Mutating a minibinder against a Bacillales uracil-DNA glycosylase family protein

Target sequence: MVHLEQQILQKKPHLILCLGNVAVQSFFQNSEVDVKTLRGAWHNVHGYQTAVAYHPLAVRRRPNLWSLFLSDWAFVAERYQNLNF

Starting minibinder: SRPELLVVPGPSPFPGLDARHLQRMVDVIKNAPVRDVAARIRRVLSEYPRELSEEERRARAAGLSQ

Backbone model:
């Protein structure tokens, strides 16, 4: 929590991407959410546009998650590149 | 004027999934055509850990310890 808040204050990000349930639950301050339910959408979390995706380690260990994971990164890229234009 | 993207990995990241891998994935988001992003992200993750030898990691330790 403290480390993440310091990073946000220093970088002032336009977009945030949380990877894995631990990061998601910590950043959203809600132990009942997870990547499965939150992926595929942008959320306003503490004033920041936030997306979620599975942790890359989880994806490597669970091949059925590859298509979901890759789609989520493309989803983030679409928003990111539209912010430049 | 490029927007900032902050990627937040969990506190127990995949061993060897370090700042270099994450930076390469971020660079794909910033620079690749959206239609290419999925394939390029898959390539970055498929190269780990077989892409880097110990020699390569030490010789090119500009950030990532792949």
């Amino acid at each position: 929590m403290v480390h993440l808040e310091q990073q946000i204050l220093q970088k002032k990000p336009h977009l945030i991407l949380c990877l894995g349930n631990v990061a998601v639950q910590s950043f959203f301050q809600n132990s009942e959410v997870d990547v499965k339910t939150l992926r595929g959408a942008w959320h306003n979390v503490h004033g920041y546009q936030t997306a979620v995706a599975y942790h890359p380690l989880a994806v490597r260990r669970r091949p059925n998650l590859w298509s979901l994971f890759l789609s989520d990164w493309a989803f983030v890229a679409e928003r990111y590149q539209n912010l430049n234009f | 004027s490029r927007p900032e993207l902050l990627v937040v990995p969990g506190p127990s990241p995949f061993p060897g999934l370090d700042a270099r891998h994450l930076q390469r994935m971020v660079d794909v988001i910033k620079n690749a055509p959206v239609r290419d992003v999925a394939a390029r992200i898959r390539r970055v993750l498929s190269e780990y850990p077989r892409e880097l030898s110990e020699e390569e990691r030490r010789a090119r330790a500009a950030g990532l310890s792949q």

All structures and binding effects below came from computation, not from measurement.

Round 1. The first variant was R2->Q/P3->V/M25->L. Near the binder's N-terminus, R2 grazed the target and P3 lay against the target's H14, Y80, L83 and N84; M25, in helix 1, touched the target's F69 and W73. In the prediction, this mutant looked like a step backward. V3 kept the proline's partners, but L25 no longer reached F69. Lost reach or a looser N-terminus may have been responsible.

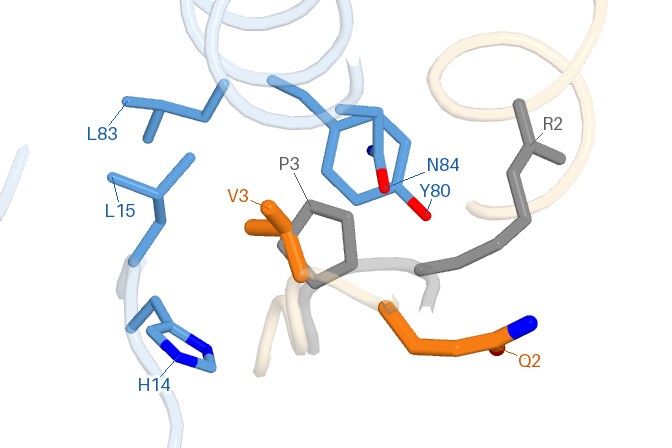
P3->V and R2->Q near target H14, Y80, L83 and N84, with old side chains gray, new ones orange and target residues blue. Dashes in these pictures mark polar contacts in a single prediction; the text goes by what most predictions agree on, which may be fewer bonds.

Round 2. L6->I/V34->L changed a strand residue touching the target's K11 and P13 and a helix 2 residue touching its E78. Predicted binding was unaffected, and the starting design stayed. I6 preserved the backbone pairing with target L15 and L17. L34 added target A77 and Q81, but binder V37 lost target W73, perhaps offsetting the gain.

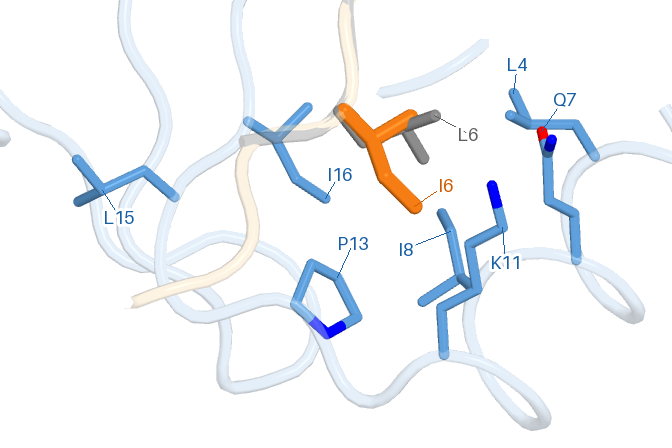
L6->I beside target K11, P13 and L15.

Round 3. Next came E4->Q/V28->M/L45->R. The binder's strand residue E4 touched target P13, V28 brushed target Q81, and L45, in helix 2, rested against target P56, W66 and F69. Modelled binding went down. Q4 and M28 kept the old contacts, whereas R45 gave up P56 and F69 and met target R60. Placing a positive charge on a nonpolar patch, beside another arginine, was the likeliest cost.

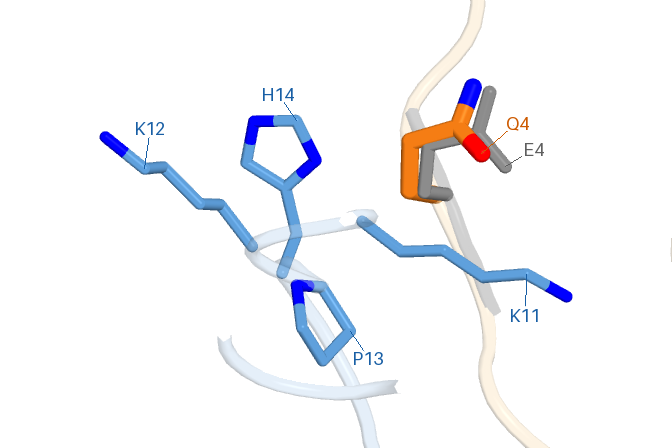
E4->Q beside target K11, K12, P13 and H14.

Round 4. In E4->K/A32->Q/A38->R, binder E4 paired through its backbone with target H14 and L15, loop residue A32 made a backbone hydrogen bond to target Q81, and A38, in helix 2, only grazed target L70. Predicted binding rose, making this the best design so far. K4 and Q32 kept those bonds, while R38 reached target L70 and A74 and hydrogen-bonded to S71. The long arginine may have filled unused space, though no mutation was tested alone.

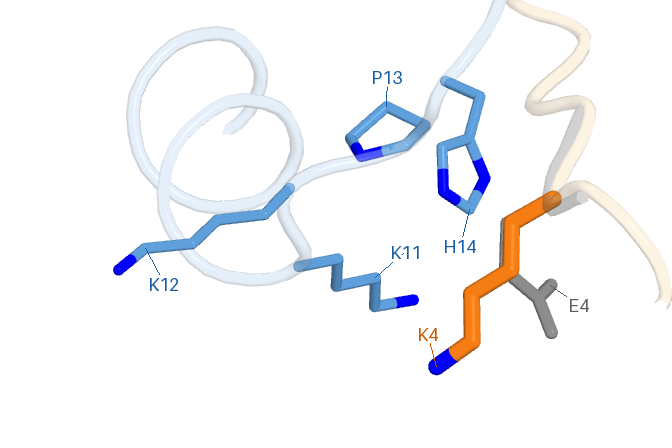
E4->K beside target K11, K12, P13 and H14.

Round 5. I29->V/R42->G shortened two binder side chains. I29, in helix 1, had touched target W73, V76, A77 and Y80, and R42, in helix 2, target W66 and L70. The mutant looked like a predicted improvement on round 4, and both mutations were carried forward. V29 lost V76 and G42 kept little contact, but binder L22 now met target L19 and binder Y48 met target P56. Less bulk may have let the helices settle differently.

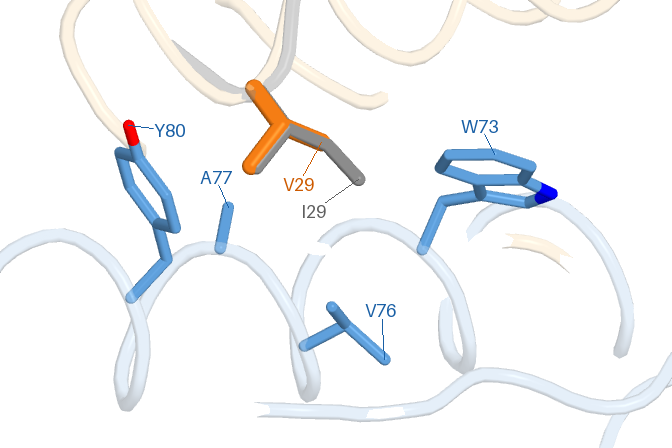
I29->V facing target W73, V76, A77 and Y80.

Round 6. L5->M/Q32->I/R38->N was tried on the round 5 design. The binder's strand residue L5 touched target L15, V76 and Y80, Q32 bonded through its backbone to target Q81, and R38 contacted target L70 and S71. Computed binding was unaffected, and nothing was kept. M5 traded L15 for target L17 and W73, and I32 retained the backbone bond. N38 lost the S71 hydrogen bond, suggesting that it was dispensable.

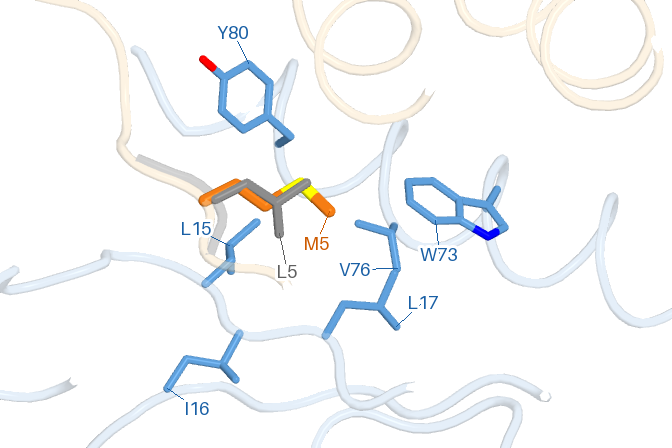
L5->M among target L15, L17, W73, V76 and Y80.

Round 7. G10->Q/E51->D altered a binder loop glycine, backbone-bonded to target L19, and a helix 2 glutamate with no lasting target contact. Predicted binding stayed put, as did the best design so far. Q10 spread over target G20, V22, A23 and H55 and hydrogen-bonded to the backbone of N21 and V22, but binder P11 lost V22. The added contacts may have merely replaced existing contact and bonds to water.

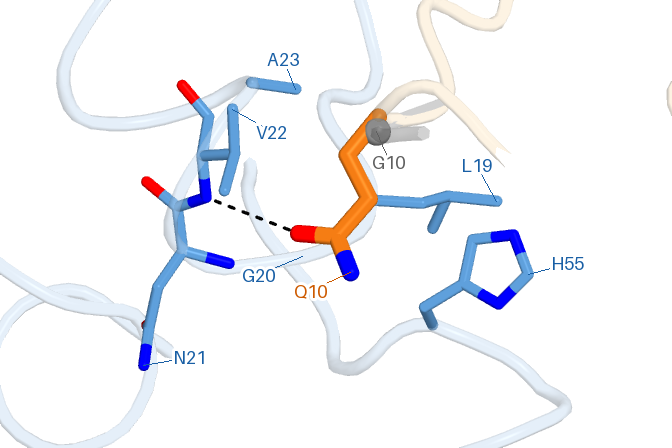
G10->Q near target L19, N21, V22, A23 and H55.

Round 8. In R2->Y/I41->M/E51->I, the only well-engaged binder residue was I41, in helix 2, which sat against target F69, L70 and W73. Modelled binding fell relative to round 5. M41 kept the same partners, but Y2 turned to target K12, and binder P3 lost target Y80 and L83. Either the displaced N-terminus or a poorer fit by the flexible methionine could have contributed.

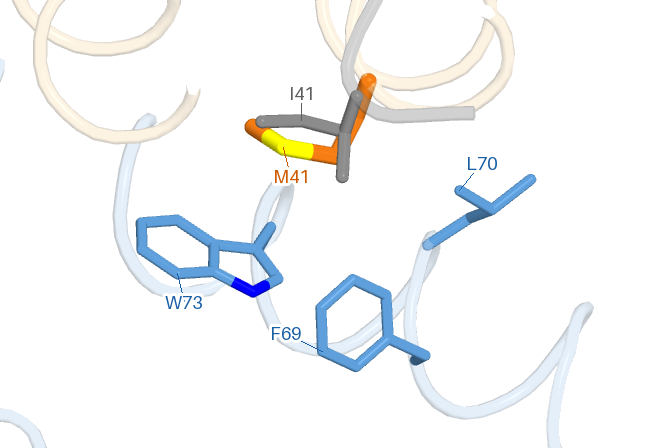
I41->M against target F69, L70 and W73.

Round 9. S46->E/E51->R changed two residues of the binder's helix 2, of which only S46 touched the target, at W66. The mutant looked like a wash in the prediction and was set aside. E46 still met W66, and R51 found no partner. Neither new charge formed a salt bridge with the target, which may explain the indifference.

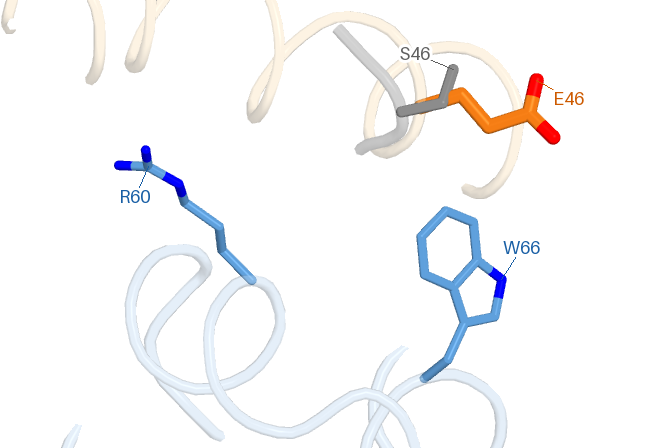
S46->E near target R60 and W66.

Round 10. L5->Q/L22->K/V34->L replaced three nonpolar binder residues. L5 touched target L15, V76 and Y80; L22, in helix 1, touched target L19; and V34 touched target A77, E78 and Q81. Predicted binding was worse than for round 5. K22 and L34 kept their partners, but Q5 made only backbone bonds, and binder P3 lost target Y80 and L83. Since methionine had been tolerated at position 5, that site probably needed a hydrophobic side chain.

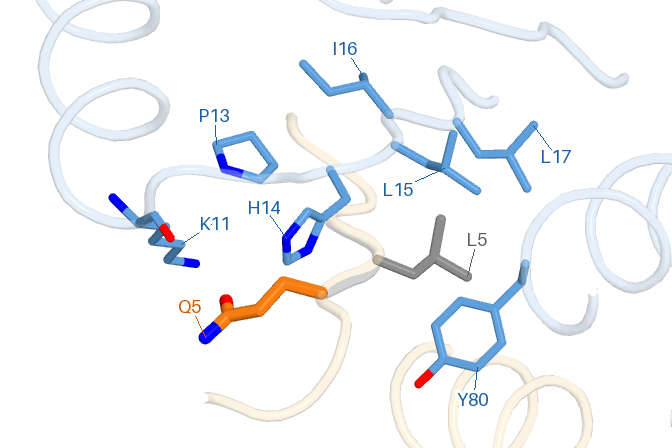
L5->Q near target H14, L15, I16 and Y80.

Round 11. In R2->Y/K4->L/E51->T, binder R2 skimmed target Y80, K4 was backbone-paired with target H14 and L15, and E51 had no steady partner. Computed binding stayed put, so round 5 remained the best design so far. L4 preserved the pairing and lay against target K11 and P13, suggesting that the lysine's charge was unnecessary. Y2 only brushed the target; its tolerance here shifted suspicion for round 8 toward M41.

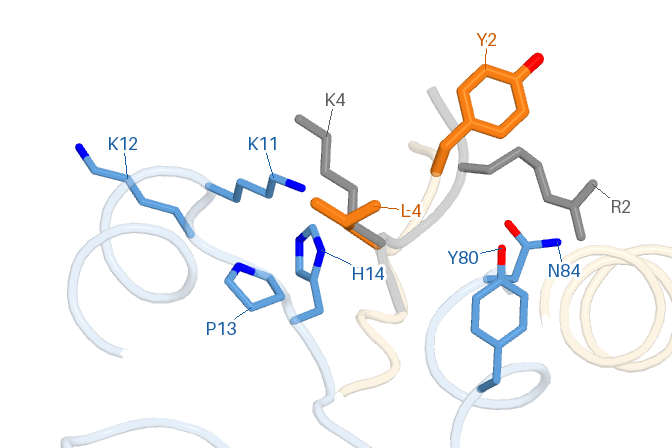
K4->L and R2->Y near target K11, P13, H14, Y80 and N84.

Round 12. R2->I/P13->A/I41->P changed two peripheral binder residues, R2 near target Y80 and P13 near target L57, along with I41, which contacted target F69, L70 and W73. Predicted binding dropped far below that of round 5. The complex could not be modelled reliably, so no new contacts could be assigned. Proline lacks the amide hydrogen needed within a helix, and probably disrupted helix 2 where it met the target.

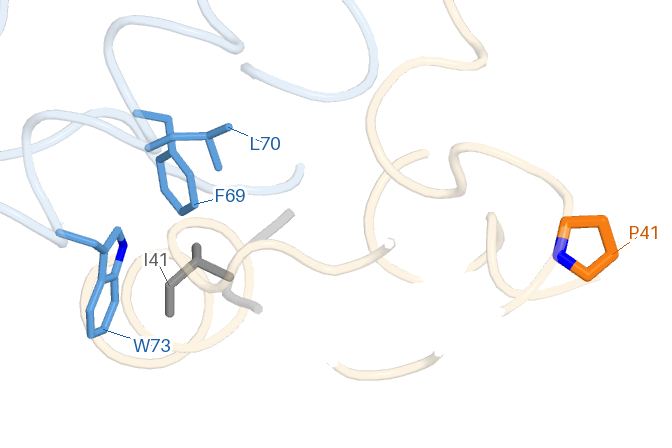
I41->P, laid onto the earlier design's pose, beside target F69, L70 and W73.

Round 13. In K30->A/P49->F, the binder's K30, in helix 1, touched target Y80, while P49, in helix 2, only grazed target L57 and R60. This mutant looked like a predicted improvement and became the best design so far. A30 kept Y80, and F49 lay against target P56, V59, R60 and W66. The ring plausibly covered a nonpolar patch, although removing a helix proline or trimming the lysine may also have helped.

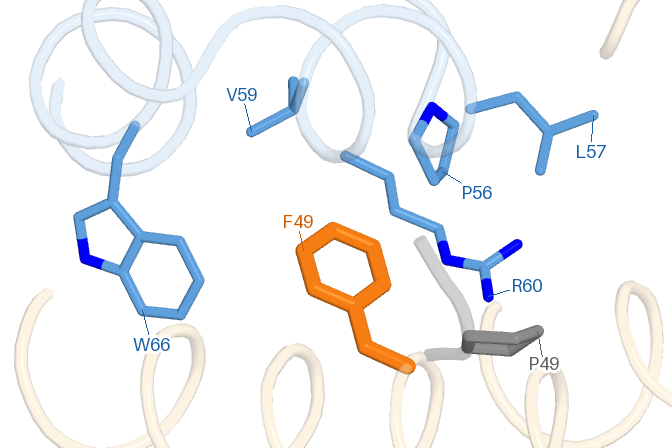
P49->F among target P56, V59, R60 and W66.

Round 14. L22->A/F49->D removed the binder leucine touching target L19 and the phenylalanine beside target P56, V59, R60 and W66. Modelled binding was unaffected, and round 13 stayed. A22 lost L19, while D49 gave up the nonpolar contacts but formed a salt bridge with R60. Charge pairing may have compensated; alternatively, what mattered at position 49 was simply replacing proline.

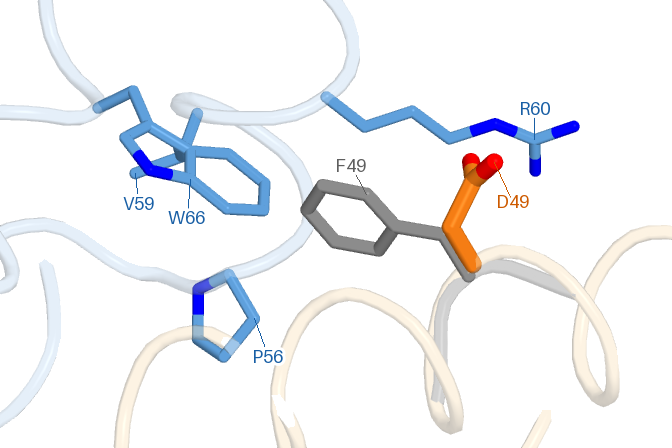
F49->D near target P56, V59, R60 and W66.

Round 15. K4->W/A30->F introduced two aromatics into the binder. K4 had touched target P13 and hydrogen-bonded to the backbone of target K11, and A30 had touched target Y80. Predicted binding went down from round 13. W4 kept the strand pairing but lost the K11 bond, and F30 met Y80 while binder L5 lost it. Since leucine at position 4 had been tolerated without that bond, crowding seemed the likelier cause.

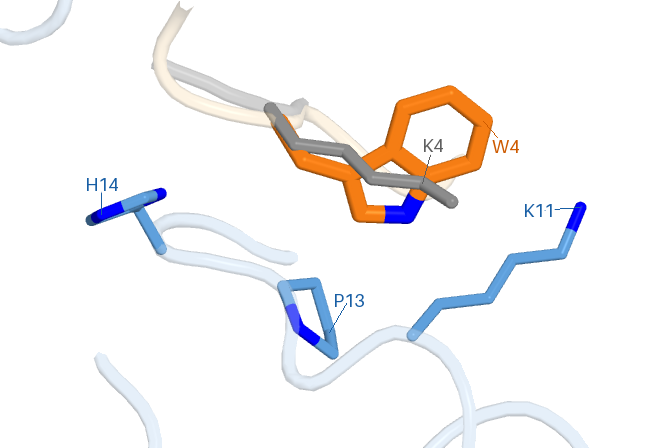
K4->W beside target K11, P13 and H14.

Round 16. In P13->E/L22->I/V34->L, the binder's loop residue P13 brushed target L57, L22 touched target L19, and V34 touched target A77 and E78. Predicted binding was flat against round 13. E13 had no steady contact, I22 kept L19, and L34 added target Q81. As in round 2, binder V37 lost target W73, so the larger leucine may only have redistributed contact.

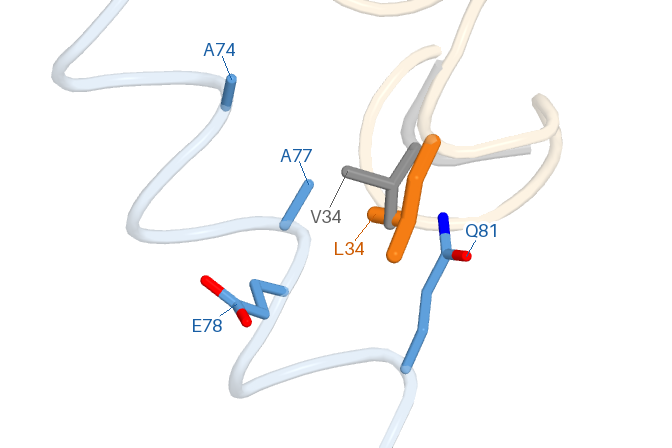
V34->L beside target A74, A77, E78 and Q81.

The best design overall was that of round 13, carrying E4->K/I29->V/K30->A/A32->Q/A38->R/R42->G/P49->F. It was predicted to bind far better than the starting design, with a confidently modelled interface.

Final minibinder: SRPKLLVVPGPSPFPGLDARHLQRMVDVVANQPVRDVRARIGRVLSEYFRELSEEERRARAAGLSQ

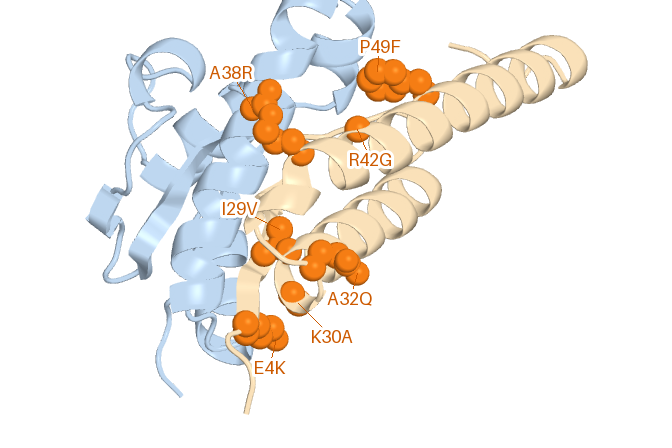
The final complex, with the target pale blue, the binder pale orange and side chains that differ from the start as orange spheres.

The predictions favored a binder whose residues 4 to 10 paired through the backbone with the target from H14 to L19. This segment suited leucine or methionine at position 5, facing target V76 and Y80, and was flanked by P3 against target Y80 and L83. Binder M25, V29, V37 and I41 supplied medium-sized hydrophobic side chains to the target's helical face around F69, L70, W73 and A77, and L45 extended the cover to W66. Position 49 accepted either an aromatic ring against target P56 and W66 or an acid paired with target R60. Small residues at 30 and 42 and arginine at 38 came with predicted gains, while positions 2 and 51 appeared to matter little.

Although mutations were always tested in groups, the predictions argued against proline at binder position 41 above all, and also against a polar side chain at 5, arginine at 45, and large aromatics together at 4 and 30.